Tuning a helical minibinder against a PTS EIIA domain

The starting design was a 73-residue minibinder that laid its first helix across a mostly helical patch of its target, a PTS EIIA type-2 domain-containing protein from Verrucomicrobiota. All structures and binding effects described here were computed, not measured.

Target sequence: MSAFHKLVTSESVILELSETDHEEVVLEMIGHLSKIGKVSSGDCYCVGNAVLERESHNSTGLGSGVAIPHAKVKGLKETLVVFGRSSEGIDFDCPDNVPSNLIFLMLVPEDQGAKHLQLLAELARFFRKADRRKALMEATTAEEICQIFDSAVPA

Starting binder: SFGKMVKTKLKVKAFATAPFLEHNDLKGAEKMLGQFKEYIEFAEKTKAISKKQVRQFKKAYRKLKRELEKKQQ

At one end of that helix, binder Lys11 formed salt bridges with target Asp21 and Glu23, while binder Thr8 hydrogen-bonded to the same glutamate. In the middle, binder Phe15 nestled against target Leu27, Ile30, Gly31 and Cys44. The binder's Val12, Lys13 and Ala16 gathered around target Tyr45, joined by Met32 from the binder's second helix. Farther along, binder Pro19 and Phe20 rested on target Ser41 and its neighbours, and binder His23 reached target Ser34.

Round 1 made four mutations in the binder's first helix: p.Lys4Arg, p.Val12Phe, p.Lys13Asn and p.Phe20His. Predicted affinity was far lower than for the starting design. Binder Val12 had sat against target Tyr45 and Gly48, where a phenyl ring may not fit, and binder Lys13 had hydrogen-bonded to that tyrosine. The variant could not be placed reliably, so the damage could not be traced to one mutation.

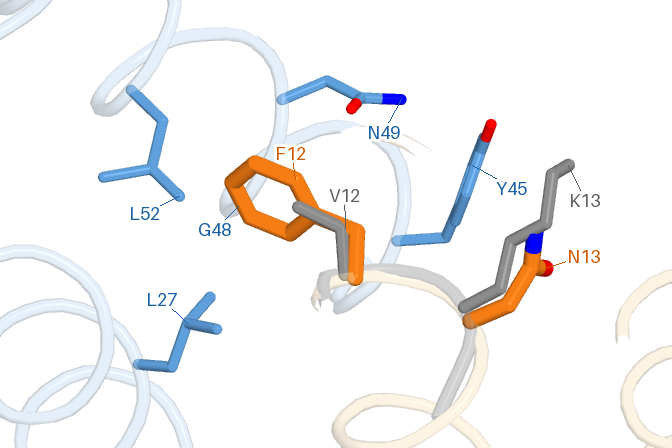
Binder p.Val12Phe and p.Lys13Asn overlaid on the earlier pose, with old side chains gray, new ones orange, and target residues including Tyr45 and Gly48 blue. Dashes in these pictures mark polar contacts in a single prediction; a bond that most other predictions lack is treated as absent in the text.

In round 2, p.Val12Asp was predicted to reduce affinity sharply compared with the starting design. No dependable binding mode emerged. Burying a carboxylate where valine had met target Tyr45 and Gly48 would strip away its water without supplying a positive partner, a likely reason for the loss.

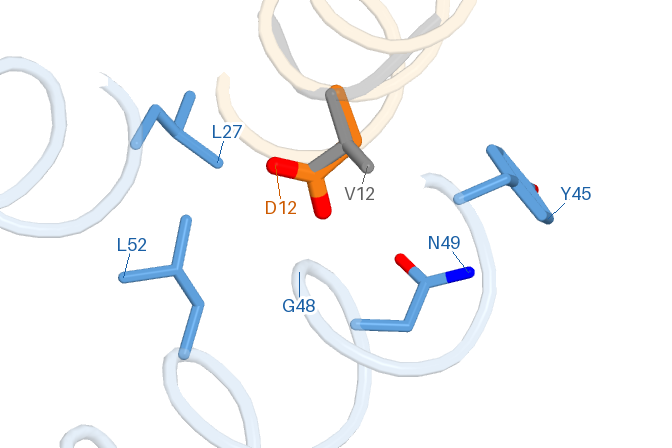
Binder p.Val12Asp overlaid on the earlier pose, beside target Leu27, Tyr45, Gly48, Asn49 and Leu52.

The round 3 variant, with p.Lys4Asn, p.Phe15Tyr, p.Phe20Trp and p.Glu22Leu, performed far worse in the predictions than the starting design. Its placement was uncertain. Tyrosine added a hydroxyl to the ring that had faced target Leu27 and Ile30, and tryptophan enlarged the one beside target Ser41 and Gly42. Either could have spoiled a close fit.

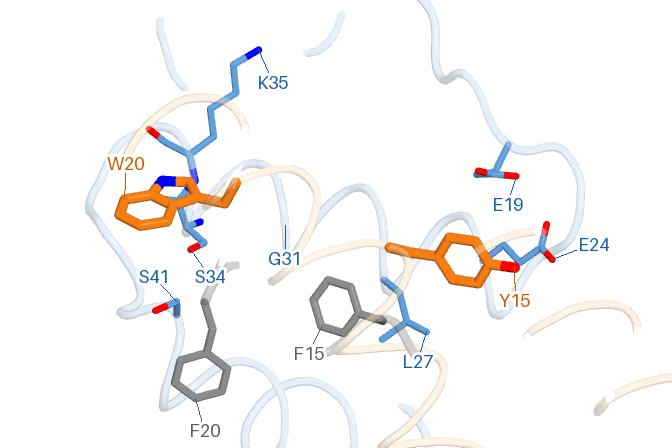
Binder p.Phe15Tyr and p.Phe20Trp, with target residues including Leu27, Gly31, Ser34 and Ser41.

Round 4 tested mutant p.His23Tyr, and modelled binding was greatly diminished. Binder His23 had leaned on target Ser34 and hydrogen-bonded to its backbone. Tyrosine is longer and carries its polar group elsewhere, so it probably could not reproduce that geometry, and no convincing complex was found.

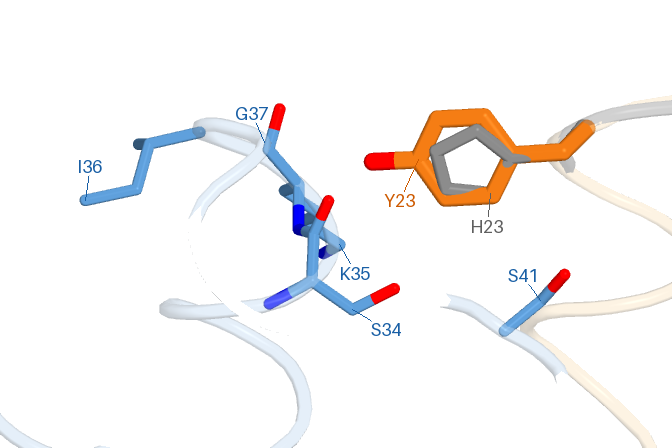
Binder p.His23Tyr overlaid on the earlier pose, near target Ser34, Lys35 and Ser41.

For p.Met32Ile in round 5, the computed verdict was worse than the starting design. Isoleucine still touched target Tyr45 from the second helix, but binder Lys13 lost its hydrogen bond to that ring and binder Lys11 drew away from target Glu24. New contacts with target Lys35 and Ser41 did not compensate. The branched side chain may have shifted how the binder sat.

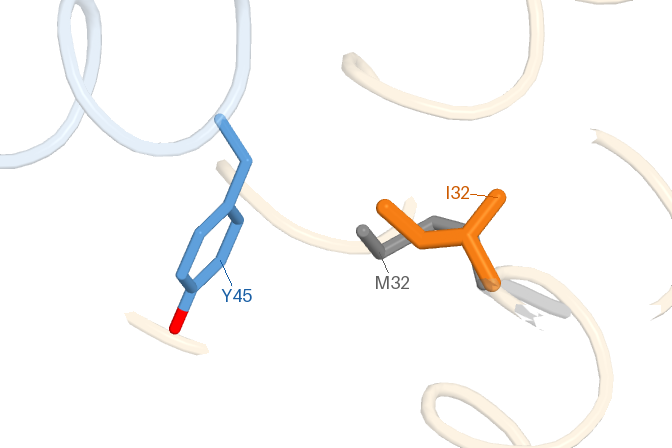
Binder p.Met32Ile beside target Tyr45.

Round 6 introduced p.Pro19Val, and predicted affinity was higher than for the starting design. Valine kept proline's contacts with target Ser41 and Cys44. A turn away, binder His23 gained a further hydrogen bond to target Ser34 and a contact with target Ser41, although binder Lys13 stopped packing against target Tyr45. Proline lacks the backbone hydrogen that helices rely on, so replacing it plausibly let the first helix settle better. This became the best design so far.

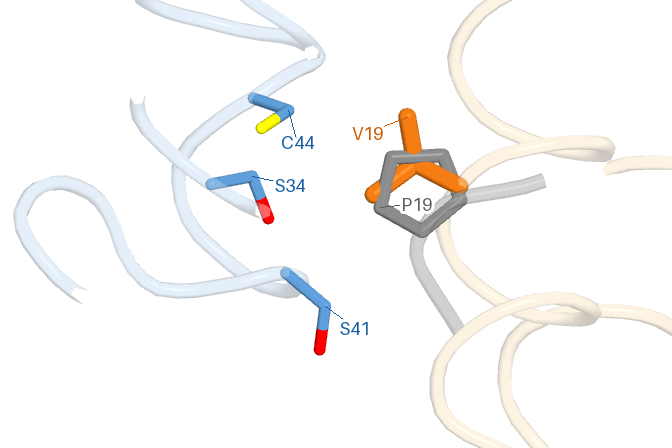
Binder p.Pro19Val with target Ser34, Ser41 and Cys44.

In round 7, p.Lys13Ala with p.Tyr39Lys was predicted to enhance affinity over the best design so far. Alanine gave up the hydrogen bond to target Tyr45 and only grazed it. Meanwhile, the new lysine on the binder's second helix lay against Tyr45 and hydrogen-bonded to it, from a position that had made no lasting contact. Lysine's long nonpolar stem and polar tip may have suited the ring better from there, though neither mutation was tested alone. Both were kept.

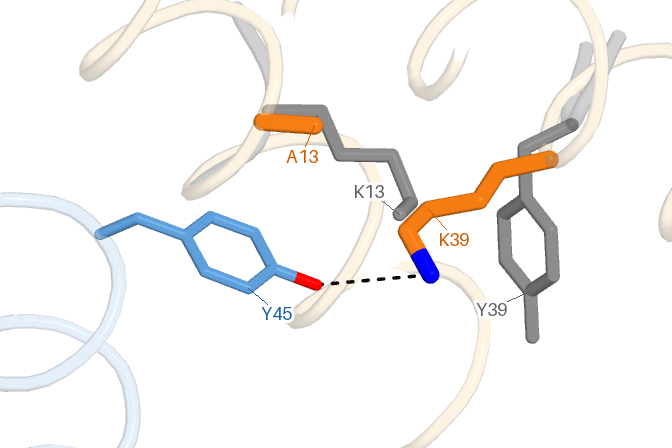
Binder p.Lys13Ala and p.Tyr39Lys around target Tyr45.

Round 8's p.Lys45Arg variant performed on par with the best design so far in the predictions. This second-helix position kept its positive charge, and neither side chain engaged the target consistently. The mutation was not adopted in this round.

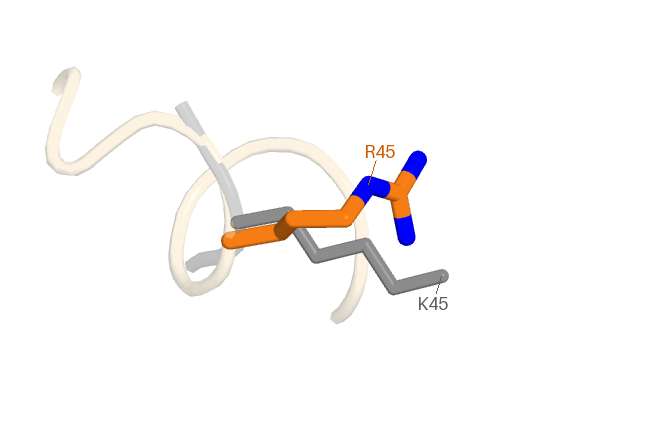
Binder p.Lys45Arg, with no target residue near enough to draw.

The round 9 mutant combined p.Val12Ile, p.Glu22Asp, p.Lys45Arg and p.Arg55Glu, and modelled binding was enhanced. Binder Val12 had by then been touching target Tyr45, Gly48 and Asn49, and the longer isoleucine traded Gly48 for target Leu52. Binder Lys9 gained a hydrogen bond to target Asn49, binder Lys11 regained contact with target Glu24, and binder Lys39 lost its hydrogen bond to target Tyr45. The other mutated positions had no stable target contacts, making isoleucine's extra hydrophobic reach a plausible but unproven cause. All four mutations were carried forward.

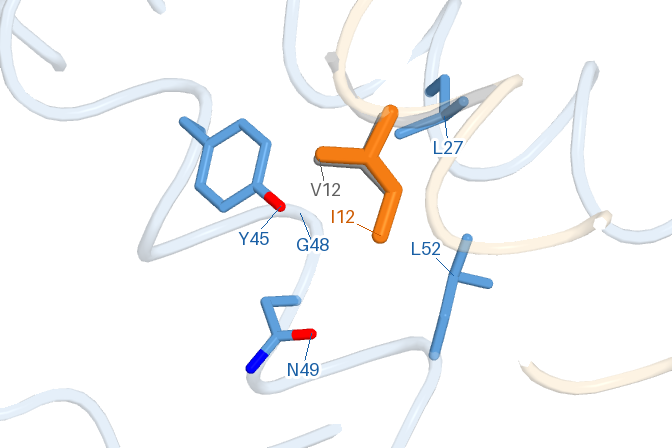
Binder p.Val12Ile among target Leu27, Tyr45, Gly48, Asn49 and Leu52.

With p.Lys4Arg, p.Phe15His, p.Val19Ala and p.Lys39Trp in round 10, predicted affinity was far lower than for the best design so far. Binder Arg4 gained a salt bridge to target Glu23, and binder His15 a hydrogen bond to target Glu24. However, the histidine kept only Leu27 of phenylalanine's target partners. Binder Ala19 retained valine's contacts, but binder Trp39 merely brushed target Tyr45, and binder His23 lost a hydrogen bond to target Ser34. The new polar contacts were apparently a poor exchange for the lost packing.

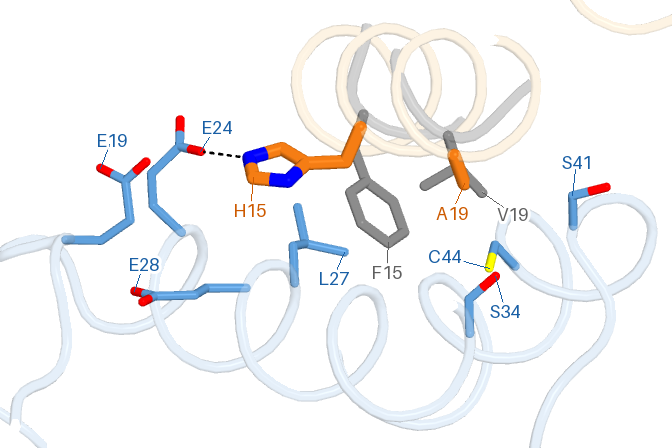
Binder p.Phe15His and p.Val19Ala, with target residues including Glu24, Leu27, Ser41 and Cys44.

In round 11, p.Phe15Tyr with p.Met32Lys was predicted to reduce affinity greatly relative to the best design so far. The binder found no reliable seat. Both mutations added polarity where nonpolar side chains had served, one by target Leu27 and Ile30 and the other by target Tyr45, which may have made those surfaces costlier to bury.

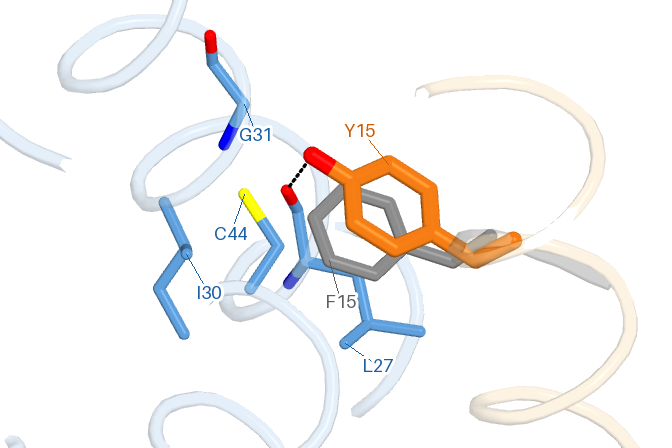
Binder p.Phe15Tyr with target Leu27, Ile30, Gly31 and Cys44.

Round 12's variant, carrying p.Thr8Tyr and p.Phe15Lys, fared far worse in the modelling than the best design so far. Its position was unresolved, leaving only the old contacts as a guide. Tyrosine may have been too large for threonine's place against target Glu23 and Leu52, while lysine offered a charge to the hydrophobic patch that phenylalanine had covered.

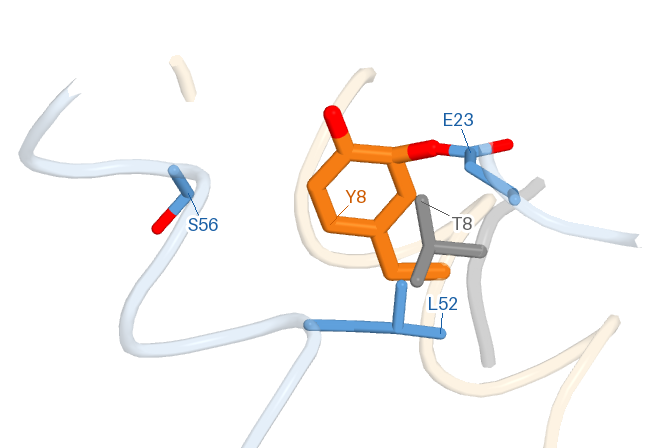
Binder p.Thr8Tyr near target Glu23, Leu52 and Ser56.

Round 13 combined p.Thr8Ile, p.Lys11Glu, p.Ala16Leu and p.Phe20His, and the mutant's predicted binding was severely diminished. The binder moved to a different site, with its Ile8 on target Arg128, its Glu11 by target Gly63 and Ser64 and close to the like-charged Asp96, its Leu16 on target Ala121, and its His20 on target Leu117. Reversing the charge that had paired with target Asp21 and Glu23 could have helped drive it from the original site.

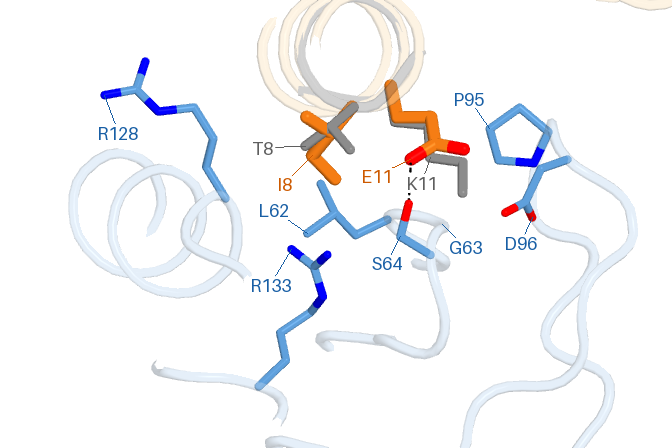
Binder p.Lys11Glu and p.Thr8Ile, with the old binder overlaid on the new pose near target Gly63, Ser64, Asp96 and Arg128.

For round 14's p.Ala13Met, p.Phe20His, p.Lys39Tyr and p.Glu55Arg, the computed call was worse than the best design so far. Binder His20 held on to target Ser41 but lost Gly42, and binder Tyr39 did not maintain lysine's contact with target Tyr45. Binder Met13 still only skimmed that ring, and binder Arg55, on the third helix, stayed uninvolved. Thinner packing at positions 20 and 39 seemed the likeliest explanation.

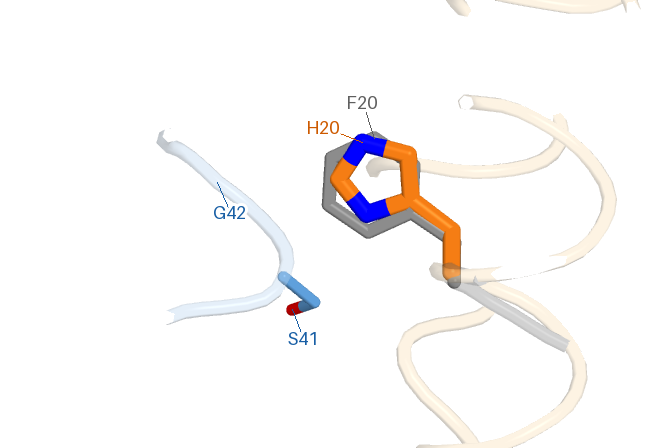
Binder p.Phe20His beside target Ser41 and Gly42.

Round 15 tried p.Lys9Arg, p.Phe15Met, p.Ala16Ser and p.Val19Ile, and expected affinity was far lower than for the best design so far. No trustworthy complex emerged. Each mutation looked modest, but together they altered the partners of target Asn49, Leu27, Tyr45 and Ser41. Flexible methionine may have been a poor substitute for a flat ring, though its effect was not isolated.

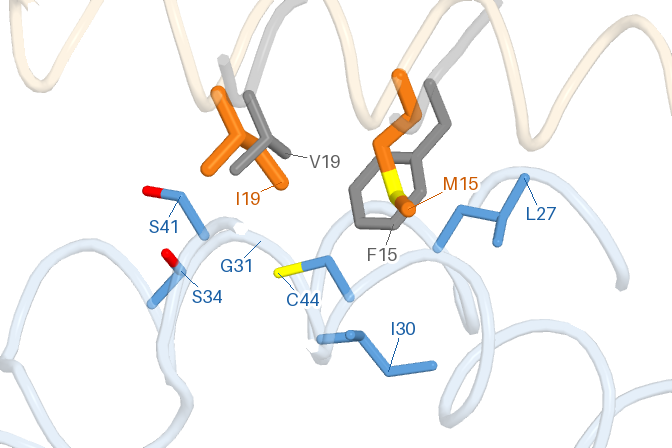
Binder p.Val19Ile and p.Phe15Met, with target residues including Leu27, Ile30, Ser41 and Cys44.

In round 16, p.Phe15Ala with p.Phe20Gln was predicted to cut affinity steeply compared with the best design so far. Binder Ala15 reached only target Leu27, and binder Gln20 only target Ser41. Binder Ile12 picked up a contact with target Leu27, but this apparently could not replace the surface the two rings had covered.

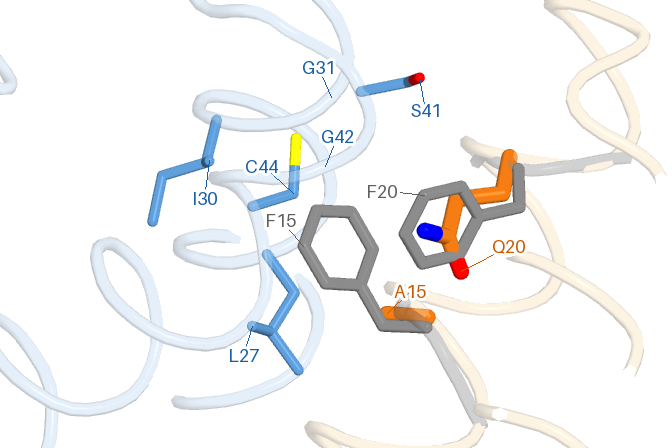
Binder p.Phe15Ala and p.Phe20Gln with target Leu27, Ile30, Gly31, Ser41, Gly42 and Cys44.

The p.Met32Leu variant of round 17 performed worse in the predictions than the best design so far. Leucine lost methionine's steady contact with target Tyr45, and binder Lys39 let go of the ring too, while binder Ile12 gained target Leu27. Together with the earlier isoleucine result, this suggested that methionine's long, unbranched shape mattered beyond its hydrophobicity.

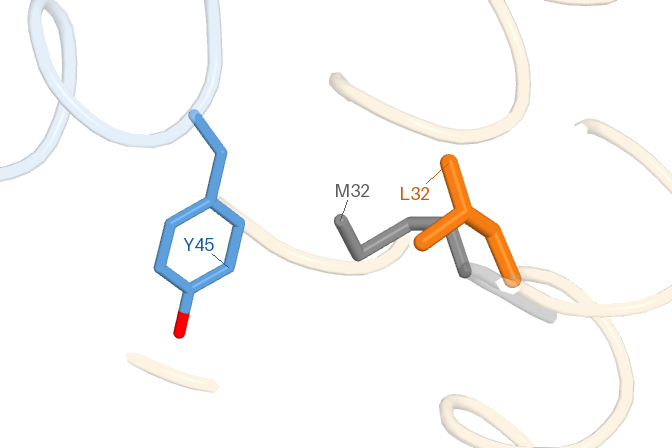
Binder p.Met32Leu beside target Tyr45.

Round 18's mutant carried p.Lys4Pro, p.Lys11Gln, p.Phe15Gln and p.Lys39Pro, and modelled binding was greatly diminished. It could not be positioned with confidence. The glutamines removed the charge facing target Asp21 and Glu23 and the ring facing target Leu27 and Ile30, while the prolines risked distorting the binder's first and second helices.

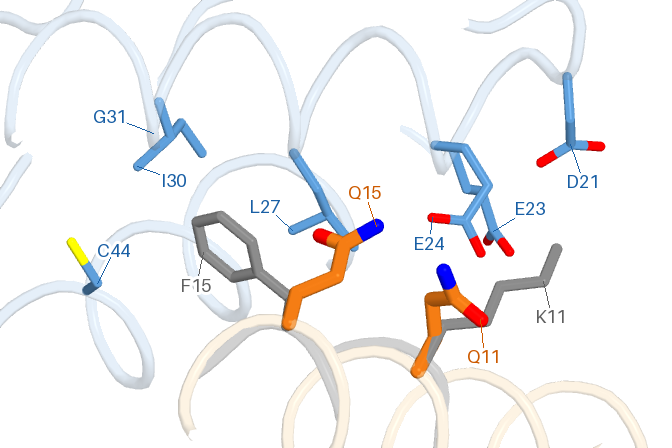
Binder p.Phe15Gln and p.Lys11Gln overlaid on the earlier pose, near target Asp21, Glu23, Leu27 and Ile30.

For p.Thr8Asn, p.Ile12Leu, p.Ala16Met and p.Val19Leu in round 19, the computed verdict was far worse than the best design so far. The old side chains had fitted against target Glu23, Leu52, Tyr45 and Cys44, among others. Larger or differently branched replacements may have crowded this face of the helix, but without a dependable structure the contacts could not settle the question.

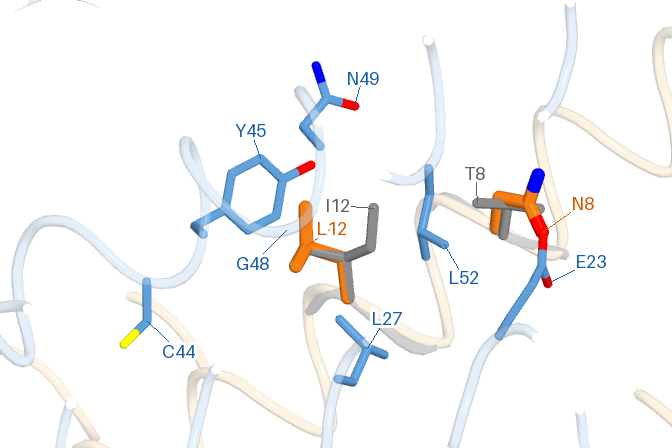
Binder p.Ile12Leu and p.Thr8Asn overlaid on the earlier pose, near target Glu23, Tyr45, Asn49 and Leu52.

The best design overall came from round 9 and was predicted to bind far better than the start. It carried p.Val12Ile, p.Lys13Ala, p.Pro19Val, p.Glu22Asp, p.Tyr39Lys, p.Lys45Arg and p.Arg55Glu.

Final binder: SFGKMVKTKLKIAAFATAVFLDHNDLKGAEKMLGQFKEKIEFAERTKAISKKQVEQFKKAYRKLKRELEKKQQ

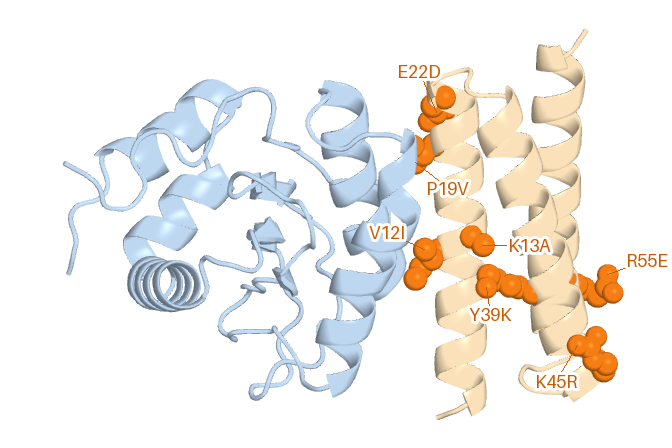
The whole final complex, with the target pale blue, the binder pale orange, and side chains that differ from the start as orange spheres.

For this target, the predictions favored a helix with a closely fitted nonpolar face: Phe15 over target Leu27, Ile30, Gly31 and Cys44, Ile12 reaching target Tyr45 and Leu52, a small Ala16, and Val19 and Phe20 around target Ser41. Valine in place of proline at position 19 was the only gain shown by a lone mutation. Polar anchors flanked that face, with binder Thr8 and the positive Lys11 at target Glu23, binder Lys9 at target Asn49, and binder His23 at target Ser34. From the binder's second helix, the long, flexible Met32 and Lys39 were favored against target Tyr45.

The clearest things to avoid, judging by the predictions for single mutations, were aspartate at binder position 12, tyrosine at 23, and isoleucine or leucine at 32. Every variant that replaced binder Phe15 was predicted to be far worse, and none that replaced Thr8, Lys11, Ala16 or Phe20 held its ground, although those mutations always came with others.